The binder covers a patch of strands and neighbouring loops on a PorT family protein from Paraflavitalea, a surface that mixes aromatic and aliphatic side chains with charged ones. It is a 65-residue minibinder that meets this patch with its first and third helices.

Target sequence: MKKIFLMVLCAASFLAGQAQVKLGVKSGFNLANISGDVSNNDMKLSFHVGGFANIPLVDRFSLQPEFVFSRQGAKFDDEGDDTKLRLNYLNVPVLGQYNDPSGFYAETGPQFGFLINAKVKEDGRVHGVSSAYKSLDISWAFGAGYRVTNEASIGLRWNLGLTDVSDYAGKIRNSVLQIGVAYTLGTF

Starting binder: SNDEYQEEVAFAKKLIRKQIKIIEKMGYKDMVKKLRKAKKDAKVLDEYNRVLVMIFNFRIEVARQ

Modelled complex:
Amino acid sequence: MKKIFLMVLCAASFLAGQAQVKLGVKSGFNLANISGDVSNNDMKLSFHVGGFANIPLVDRFSLQPEFVFSRQGAKFDDEGDDTKLRLNYLNVPVLGQYNDPSGFYAETGPQFGFLINAKVKEDGRVHGVSSAYKSLDISWAFGAGYRVTNEASIGLRWNLGLTDVSDYAGKIRNSVLQIGVAYTLGTF
Amino acid sequence: SNDEYQEEVAFAKKLIRKQIKIIEKMGYKDMVKKLRKAKKDAKVLDEYNRVLVMIFNFRIEVARQ
Repeated sequence: MKKIFLMVLCAASFLAGQAQVKLGVKSGFNLANISGDVSNNDMKLSFHVGGFANIPLVDRFSLQPEFVFSRQGAKFDDEGDDTKLRLNYLNVPVLGQYNDPSGFYAETGPQFGFLINAKVKEDGRVHGVSSAYKSLDISWAFGAGYRVTNEASIGLRWNLGLTDVSDYAGKIRNSVLQIGVAYTLGTF
Repeated sequence: SNDEYQEEVAFAKKLIRKQIKIIEKMGYKDMVKKLRKAKKDAKVLDEYNRVLVMIFNFRIEVARQ
């Protein structure tokens, strides 16, 4: 992980030297979990926080690599169950963006998720299950948002999983809806 | 330590039993049979964790319907 982080940081620094790159931070909530039912049994409140580099390209297009910690999971509390599944990922989306002069933007691109750990919580006890999940999760992101100021934006993003979360579960894939804010810390 | 390993195995087995009962109450008898066989065949913690993942992913798939 440290070597990959350093390599991406070095690449971002090189690209920043070639263009007026904006660096910033982002944070928000993962609204839709991996279930289609919004009942309390399947919904789990989750969050994401990370950093981004926004690299202007030609015209209204930009490229935005990100490093984002994302907590995902499920909650099972029907039938007297009180079990929570927690998956922590380091996500590396690499998004192409269209930036309208009005402040609206749309984005799409691949996301590479690296599992940090997986845990199940039941009756206050935490049990690790990381070895039963794949360490790499590949998804495709689609999003849109609005740049409220030159520095601040709000956004909605859907991460559609392309790989199975585990060899032991058939074709179950991550699907995460995110809402959040981003703030540009500097331009150079 | 070996004591902590055995406690984690015991916890995993207990959780699997609980989850199988829940799935049985939901009416999915074929999945219950599969899970009981998988639990019986498991010998080490990683294998019990795989059974847990089978359970959680099944419950997520059911909820998506």

Nothing here is measured: the structures are predictions, and every binding outcome is inferred from them. Each round edits the parent, meaning the best design so far. Residues numbered above 65 belong to the target, and lower numbers belong to the binder unless stated otherwise.

## Round 1

Problem: What does N49→M/L52→M, in helix 3, do to the starting design?

Solution: The variant is expected to be a much weaker binder. N49 hydrogen-bonds to target H127 and the G128 backbone and rests against V129, while L52 only grazes H127 and V129. With both methionines, no reliable pose emerges, possibly because those hydrogen bonds help position the helix.

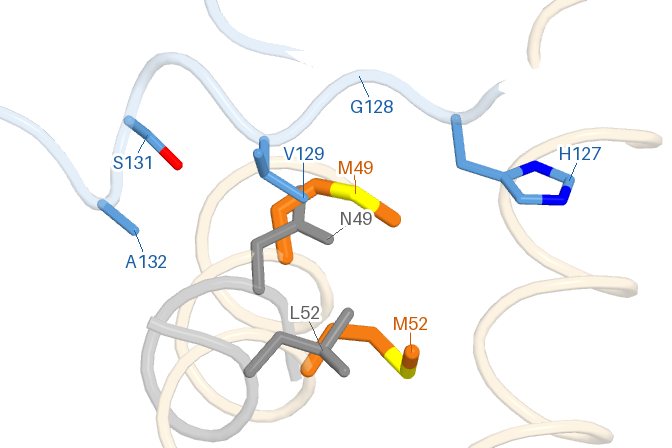
N49→M/L52→M beside target H127, G128 and V129, with old side chains gray, new ones orange and target residues blue. The close-ups each come from a single predicted structure, whose polar contacts are dashed; the text counts only contacts that most of the models share.

## Round 2

Problem: How does E8→T/V53→P, one edit in each contacting helix, fare?

Solution: A much weaker binder is expected, with no dependable placement. In the parent, E8 forms a salt bridge with target R125 and a hydrogen bond to H127, and V53 sits against A132 and Y133. Threonine lacks glutamate's charge and reach, and proline disrupts helices, so either could be responsible.

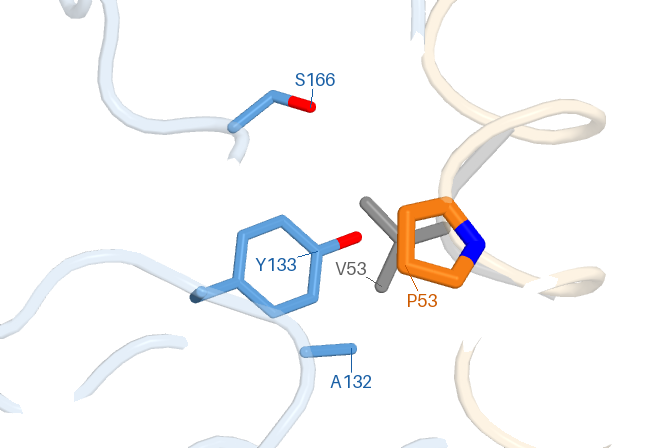
V53→P near target A132, Y133 and S166.

## Round 3

Problem: L15→M/L45→F replaces a leucine in each of those helices. What follows?

Solution: This design is expected to bind far more weakly. L15 lies against target V120 and E122, and L45 brushes H127. The variant cannot be placed with confidence even though both positions stay hydrophobic, which suggests that shape matters at one or both.

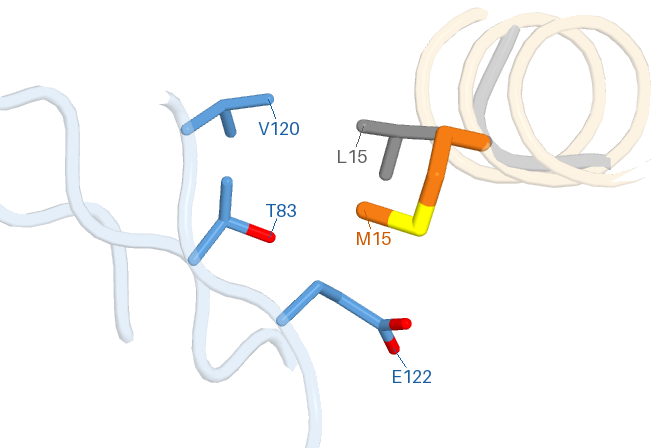
L15→M, overlaid on the parent's pose, near target T83, V120 and E122.

## Round 4

Problem: What comes of N49→D/V53→A, a turn apart in helix 3?

Solution: The result is expected to be a stronger binder and becomes the parent. D49 keeps the hydrogen bond to target H127 and the contact with V129, but loses the bond to G128. A53 retains Y133 and gives up A132, and elsewhere R64 loses its bond to the R173 backbone. A carboxylate may be a better partner for the histidine, but the contacts alone do not explain the gain.

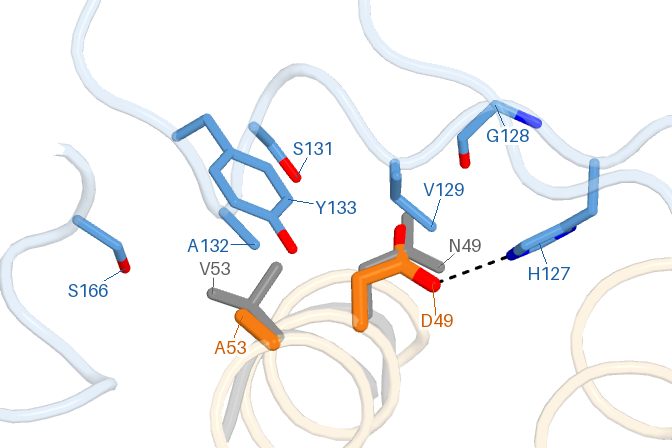
N49→D/V53→A among target H127, V129, A132 and Y133.

## Round 5

Problem: D46→T/R50→I removes two charges from helix 3. How does it compare with the parent?

Solution: Expected binding is much weaker, and the model finds no convincing pose. D46 hydrogen-bonds to target S131, and R50 lies against the Y168 ring. The replacements branch close to the backbone, so they may reach these partners poorly or suit the helix less well.

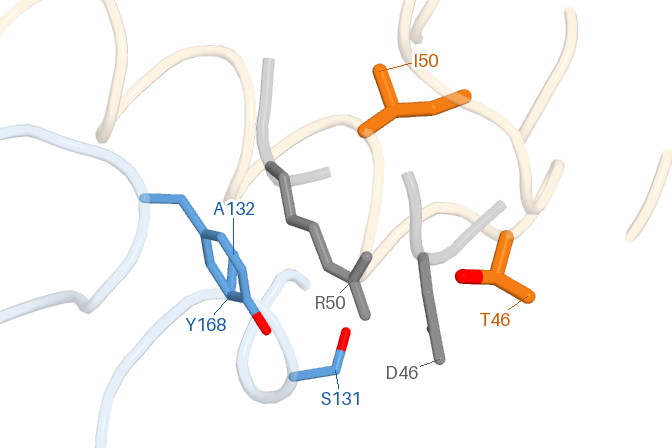
D46→T/R50→I, overlaid on the parent's pose, near target S131, A132 and Y168.

## Round 6

Problem: What happens with N57→L/A63→L, late in helix 3?

Solution: The pair gives what is expected to be a far weaker binder, with an uncertain pose. N57 nestles against target A169 and I172, whereas A63 has no lasting target contact. That makes position 57 the likelier cause, perhaps because leucine fits poorly against this loop.

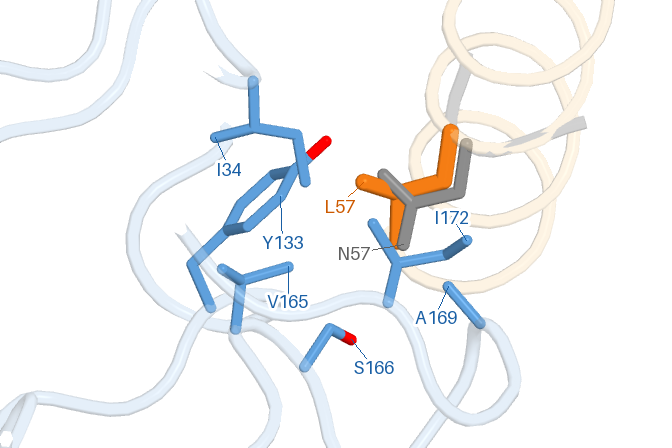
N57→L, overlaid on the parent's pose, near target Y133, S166, A169 and I172.

## Round 7

Problem: R50→E/A53→D puts two more acids on helix 3. What is the effect?

Solution: A far weaker binder is predicted. The parent's R50 and A53 touch target Y168 and Y133 respectively, while the variant has no trustworthy pose. Burying a charge at 53 is plausibly costly, and the new acids may also repel the binder's own D46 and D49.

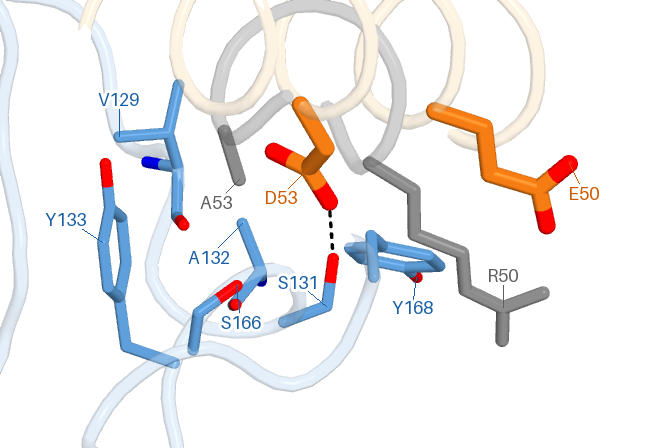
R50→E/A53→D beside target A132, Y133 and Y168.

## Round 8

Problem: Where does D49→S/M54→L, in helix 3, leave the design?

Solution: It is expected to be a much weaker binder. S49 still touches target V129 but lacks the hydrogen bond to H127. L54 settles against A169, which M54 only skims along with Y168. The lost bond is a plausible cause, since serine is shorter than aspartate, though neither edit is tested alone.

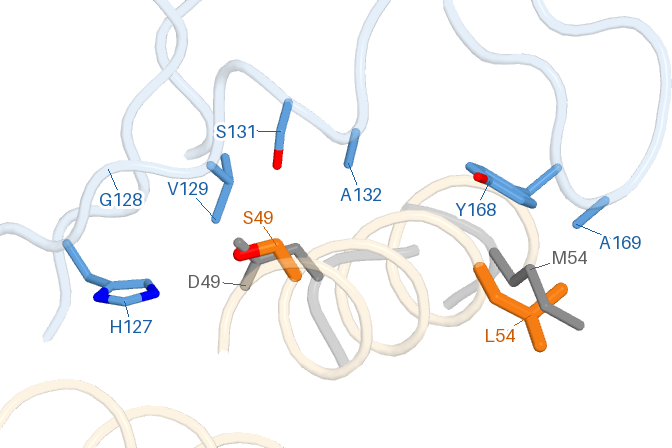
D49→S/M54→L with target H127, V129, Y168 and A169.

## Round 9

Problem: F11→Y/A53→V adds a hydroxyl in helix 1 and restores valine in helix 3. What results?

Solution: The variant is expected to bind about as well as the parent, which stays. Y11 keeps the ring's contacts with target R125 and H127 and adds a hydrogen bond to E122. V53 regains A132 and M54 meets A169, but R59 loses its salt bridge to D78. Gains and losses may cancel, and alanine appears not to be essential at 53.

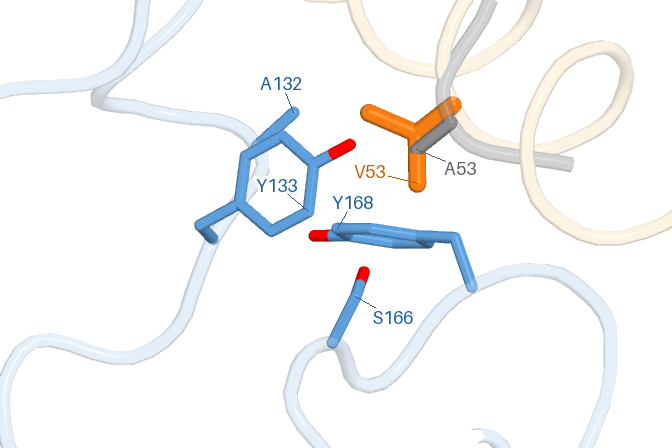
A53→V near target A132 and Y133.

## Round 10

Problem: How does the design respond to A12→G/R64→L, in helix 1 and at the tip of helix 3?

Solution: A weaker binder is expected. G12 grazes target H127 just as alanine does, while L64 loses arginine's light contacts with target I34, I172 and R173. That loss may contribute, as may glycine's tendency to loosen a helix.

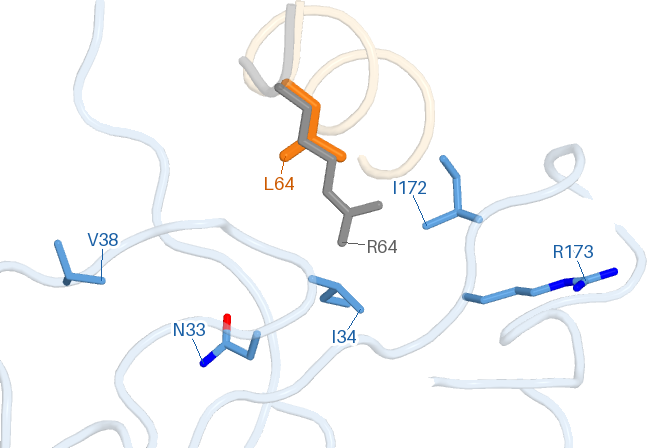
R64→L near target I34, I172 and R173.

## Round 11

Problem: F56→V/R64→W shrinks one helix 3 side chain and enlarges another. What is the outcome?

Solution: Binding is expected to be far weaker, and no clear pose is found. F56 covers a hydrophobic patch formed by target F76, T83, L85 and V120, whereas R64 makes only glancing contacts. Valine is probably too small to span that patch, although the bulky tryptophan could also interfere.

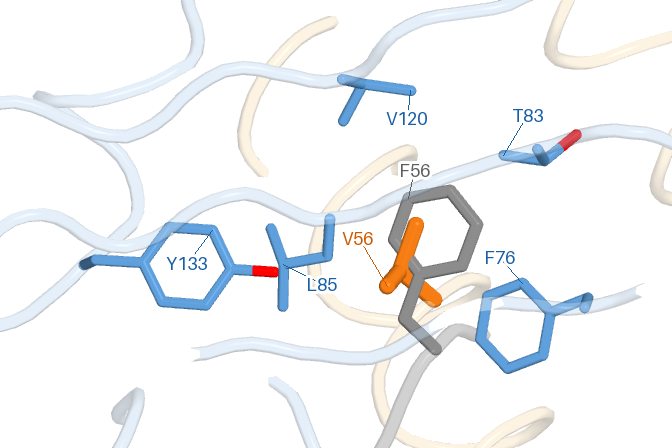
F56→V facing target F76, T83, L85 and V120.

## Round 12

Problem: What about L45→V/F56→Y, both in helix 3?

Solution: This one is expected to be a weaker binder. Position 45 brushes target H127 either way. Y56 holds on to F76, T83 and V120 but loses L85, which suggests that the added hydroxyl makes the ring sit less well on a largely nonpolar patch.

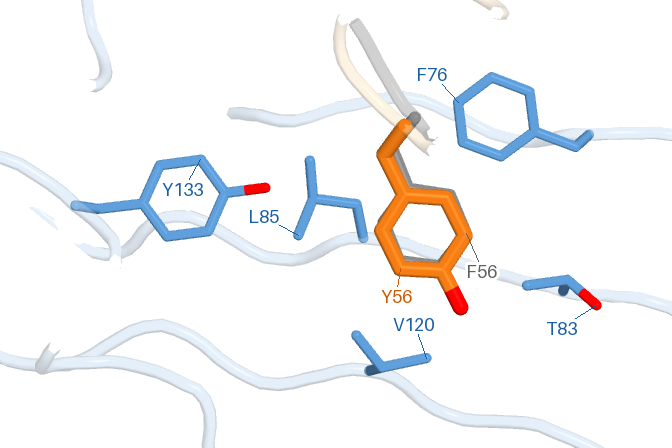
F56→Y facing target F76, T83, L85 and V120.

## Round 13

Problem: E8→L/D46→N neutralizes an acid in each contacting helix. How does it do?

Solution: The prediction is a much weaker binder without a settled pose. In the parent, E8 hydrogen-bonds to target H127, and D46 to S131. Leucine's side chain cannot form such a bond, and asparagine is a poorer acceptor than aspartate, so both edits may contribute.

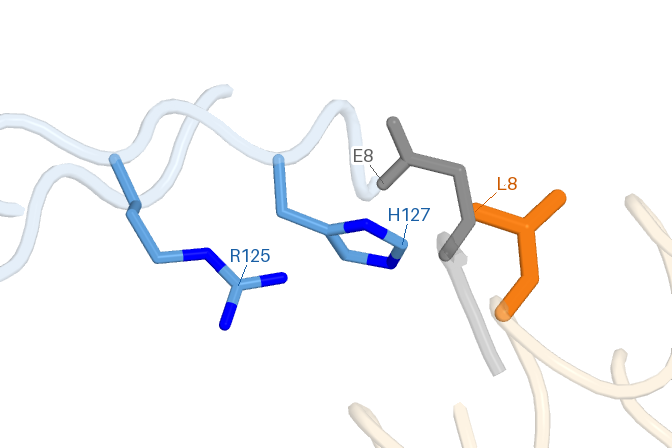
E8→L beside target R125 and H127.

## Round 14

Problem: What follows when D49→L/R50→M makes two neighbours in helix 3 nonpolar?

Solution: The variant is expected to be a weaker binder, and its pose changes. D49's contacts with target H127 and V129 give way to L49 lying against target G28, F29 and F47. M50 has no steady partner, where R50 has Y168. Losing the polar link to H127 may let the binder drift to another hydrophobic surface.

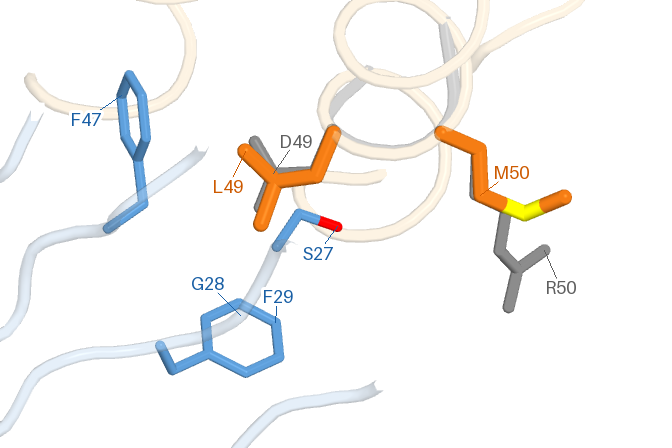
D49→L/R50→M near target G28, F29 and F47, with the parent overlaid on the variant's pose.

## Round 15

Problem: How does F11→Y/R50→Q, spanning helices 1 and 3, compare?

Solution: Expected binding is essentially unchanged, and the parent is kept. Y11 again adds a hydrogen bond to target E122 while staying against R125 and H127. Q50 rests on Y168 as arginine does, and M54 gains contact with A169. Position 50 therefore seems not to require a positive charge.

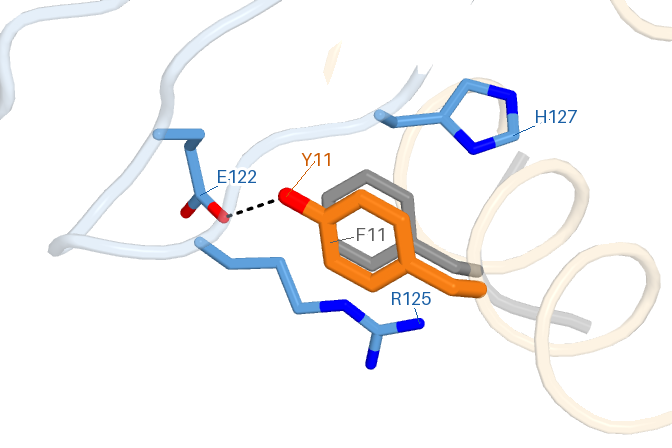
F11→Y with target E122, R125 and H127.

## Round 16

Problem: What does L15→Y/I60→P, in helices 1 and 3, produce?

Solution: It yields a design expected to bind much more weakly, with no reliable placement. L15 contacts target V120 and E122, and I60 fits against target I34, A74 and F76. Proline probably sacrifices that packing and distorts the helix, while tyrosine may crowd position 15.

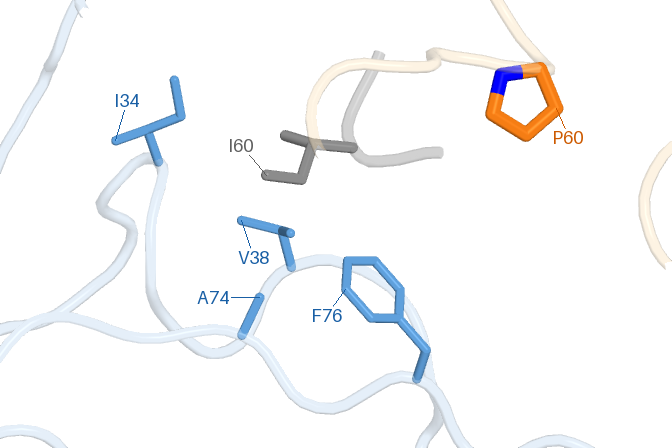
I60→P, overlaid on the parent's pose, near target I34, A74 and F76.

## Round 17

Problem: A12→V/E61→K enlarges a helix 1 residue and reverses a charge in helix 3. What happens?

Solution: A stronger binder is expected, and both edits pass into the new parent. V12 presses against target H127, which alanine only grazes. L45 and D49 also close in on H127, and M54 on A169. K61 lightly touches G170, K171 and I172, where E61 skims only I172. A snugger enclosure of H127 is a plausible explanation, but the charge reversal may share the credit.

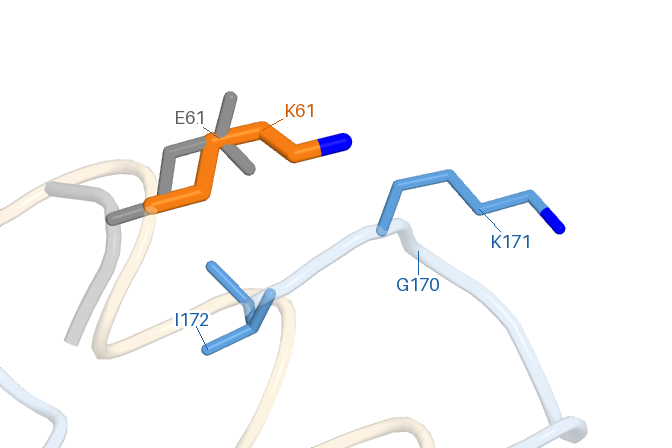
E61→K beside target G170, K171 and I172.

## Round 18

Problem: What is the effect of F11→N/I22→H, both in helix 1?

Solution: The variant is expected to be a far weaker binder. F11 lies against target R125 and H127, but N11 scarcely reaches R125, and E8 loses its salt bridge to that arginine. H22 keeps isoleucine's contact with D81 and adds packing and a hydrogen bond with D78. The likeliest reading is that these additions cannot make up for the missing ring at 11.

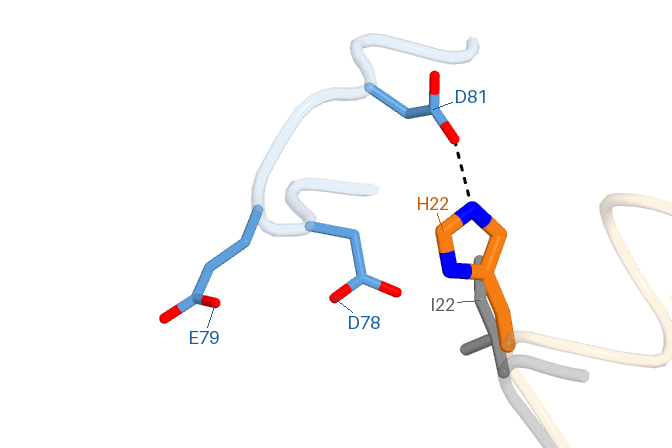
I22→H near target D78, E79 and D81.

## What the target wants

The best design comes from round 17 and carries A12→V/N49→D/V53→A/E61→K. It is expected to be a much stronger binder than the start, and its interface is predicted with confidence.

Final binder: SNDEYQEEVAFVKKLIRKQIKIIEKMGYKDMVKKLRKAKKDAKVLDEYDRVLAMIFNFRIKVARQ

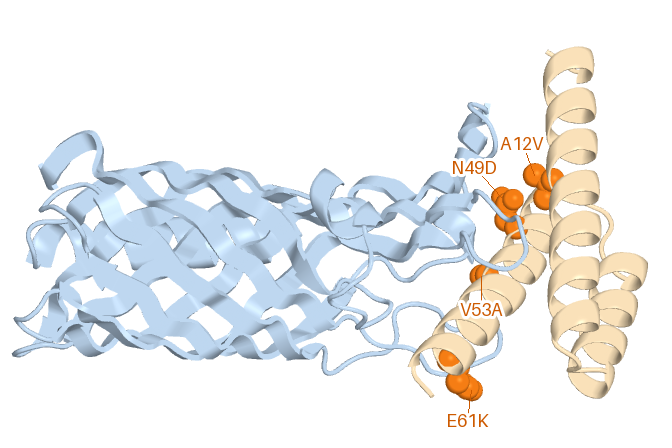
The whole final complex, with the target pale blue, the binder pale orange and side chains that differ from the start shown as orange spheres.

Because the edits come in pairs, preferences at single positions are inferences. The predictions favor a binder that surrounds target H127, with acidic hydrogen-bond partners at 8 and 49, phenylalanine or tyrosine at 11, and aliphatic packing from V12 and L45. They also favor hydrophobic cover around target F76, supplied by phenylalanine at 56 and isoleucine at 60.

Along helix 3, the favored pattern is aspartate at 46 for target S131, arginine or glutamine at 50 against Y168, alanine or valine at 53 against Y133, and asparagine at 57 beside A169 and I172. In helix 1, leucine remains the preferred residue at 15. Binder K18, Q19 and R59 meet the target's acidic E122, D81 and D78 in the model, though no round tests them.

The predictions disfavor variants that put proline or glycine in the contacting helices, strip the ring from 11 or 56, add acids at 50 and 53 together, or give up the hydrogen bonds to H127. Extra hydrophobicity at polar positions such as 8, 49 and 57 is likewise best avoided, since every such variant is expected to bind more weakly.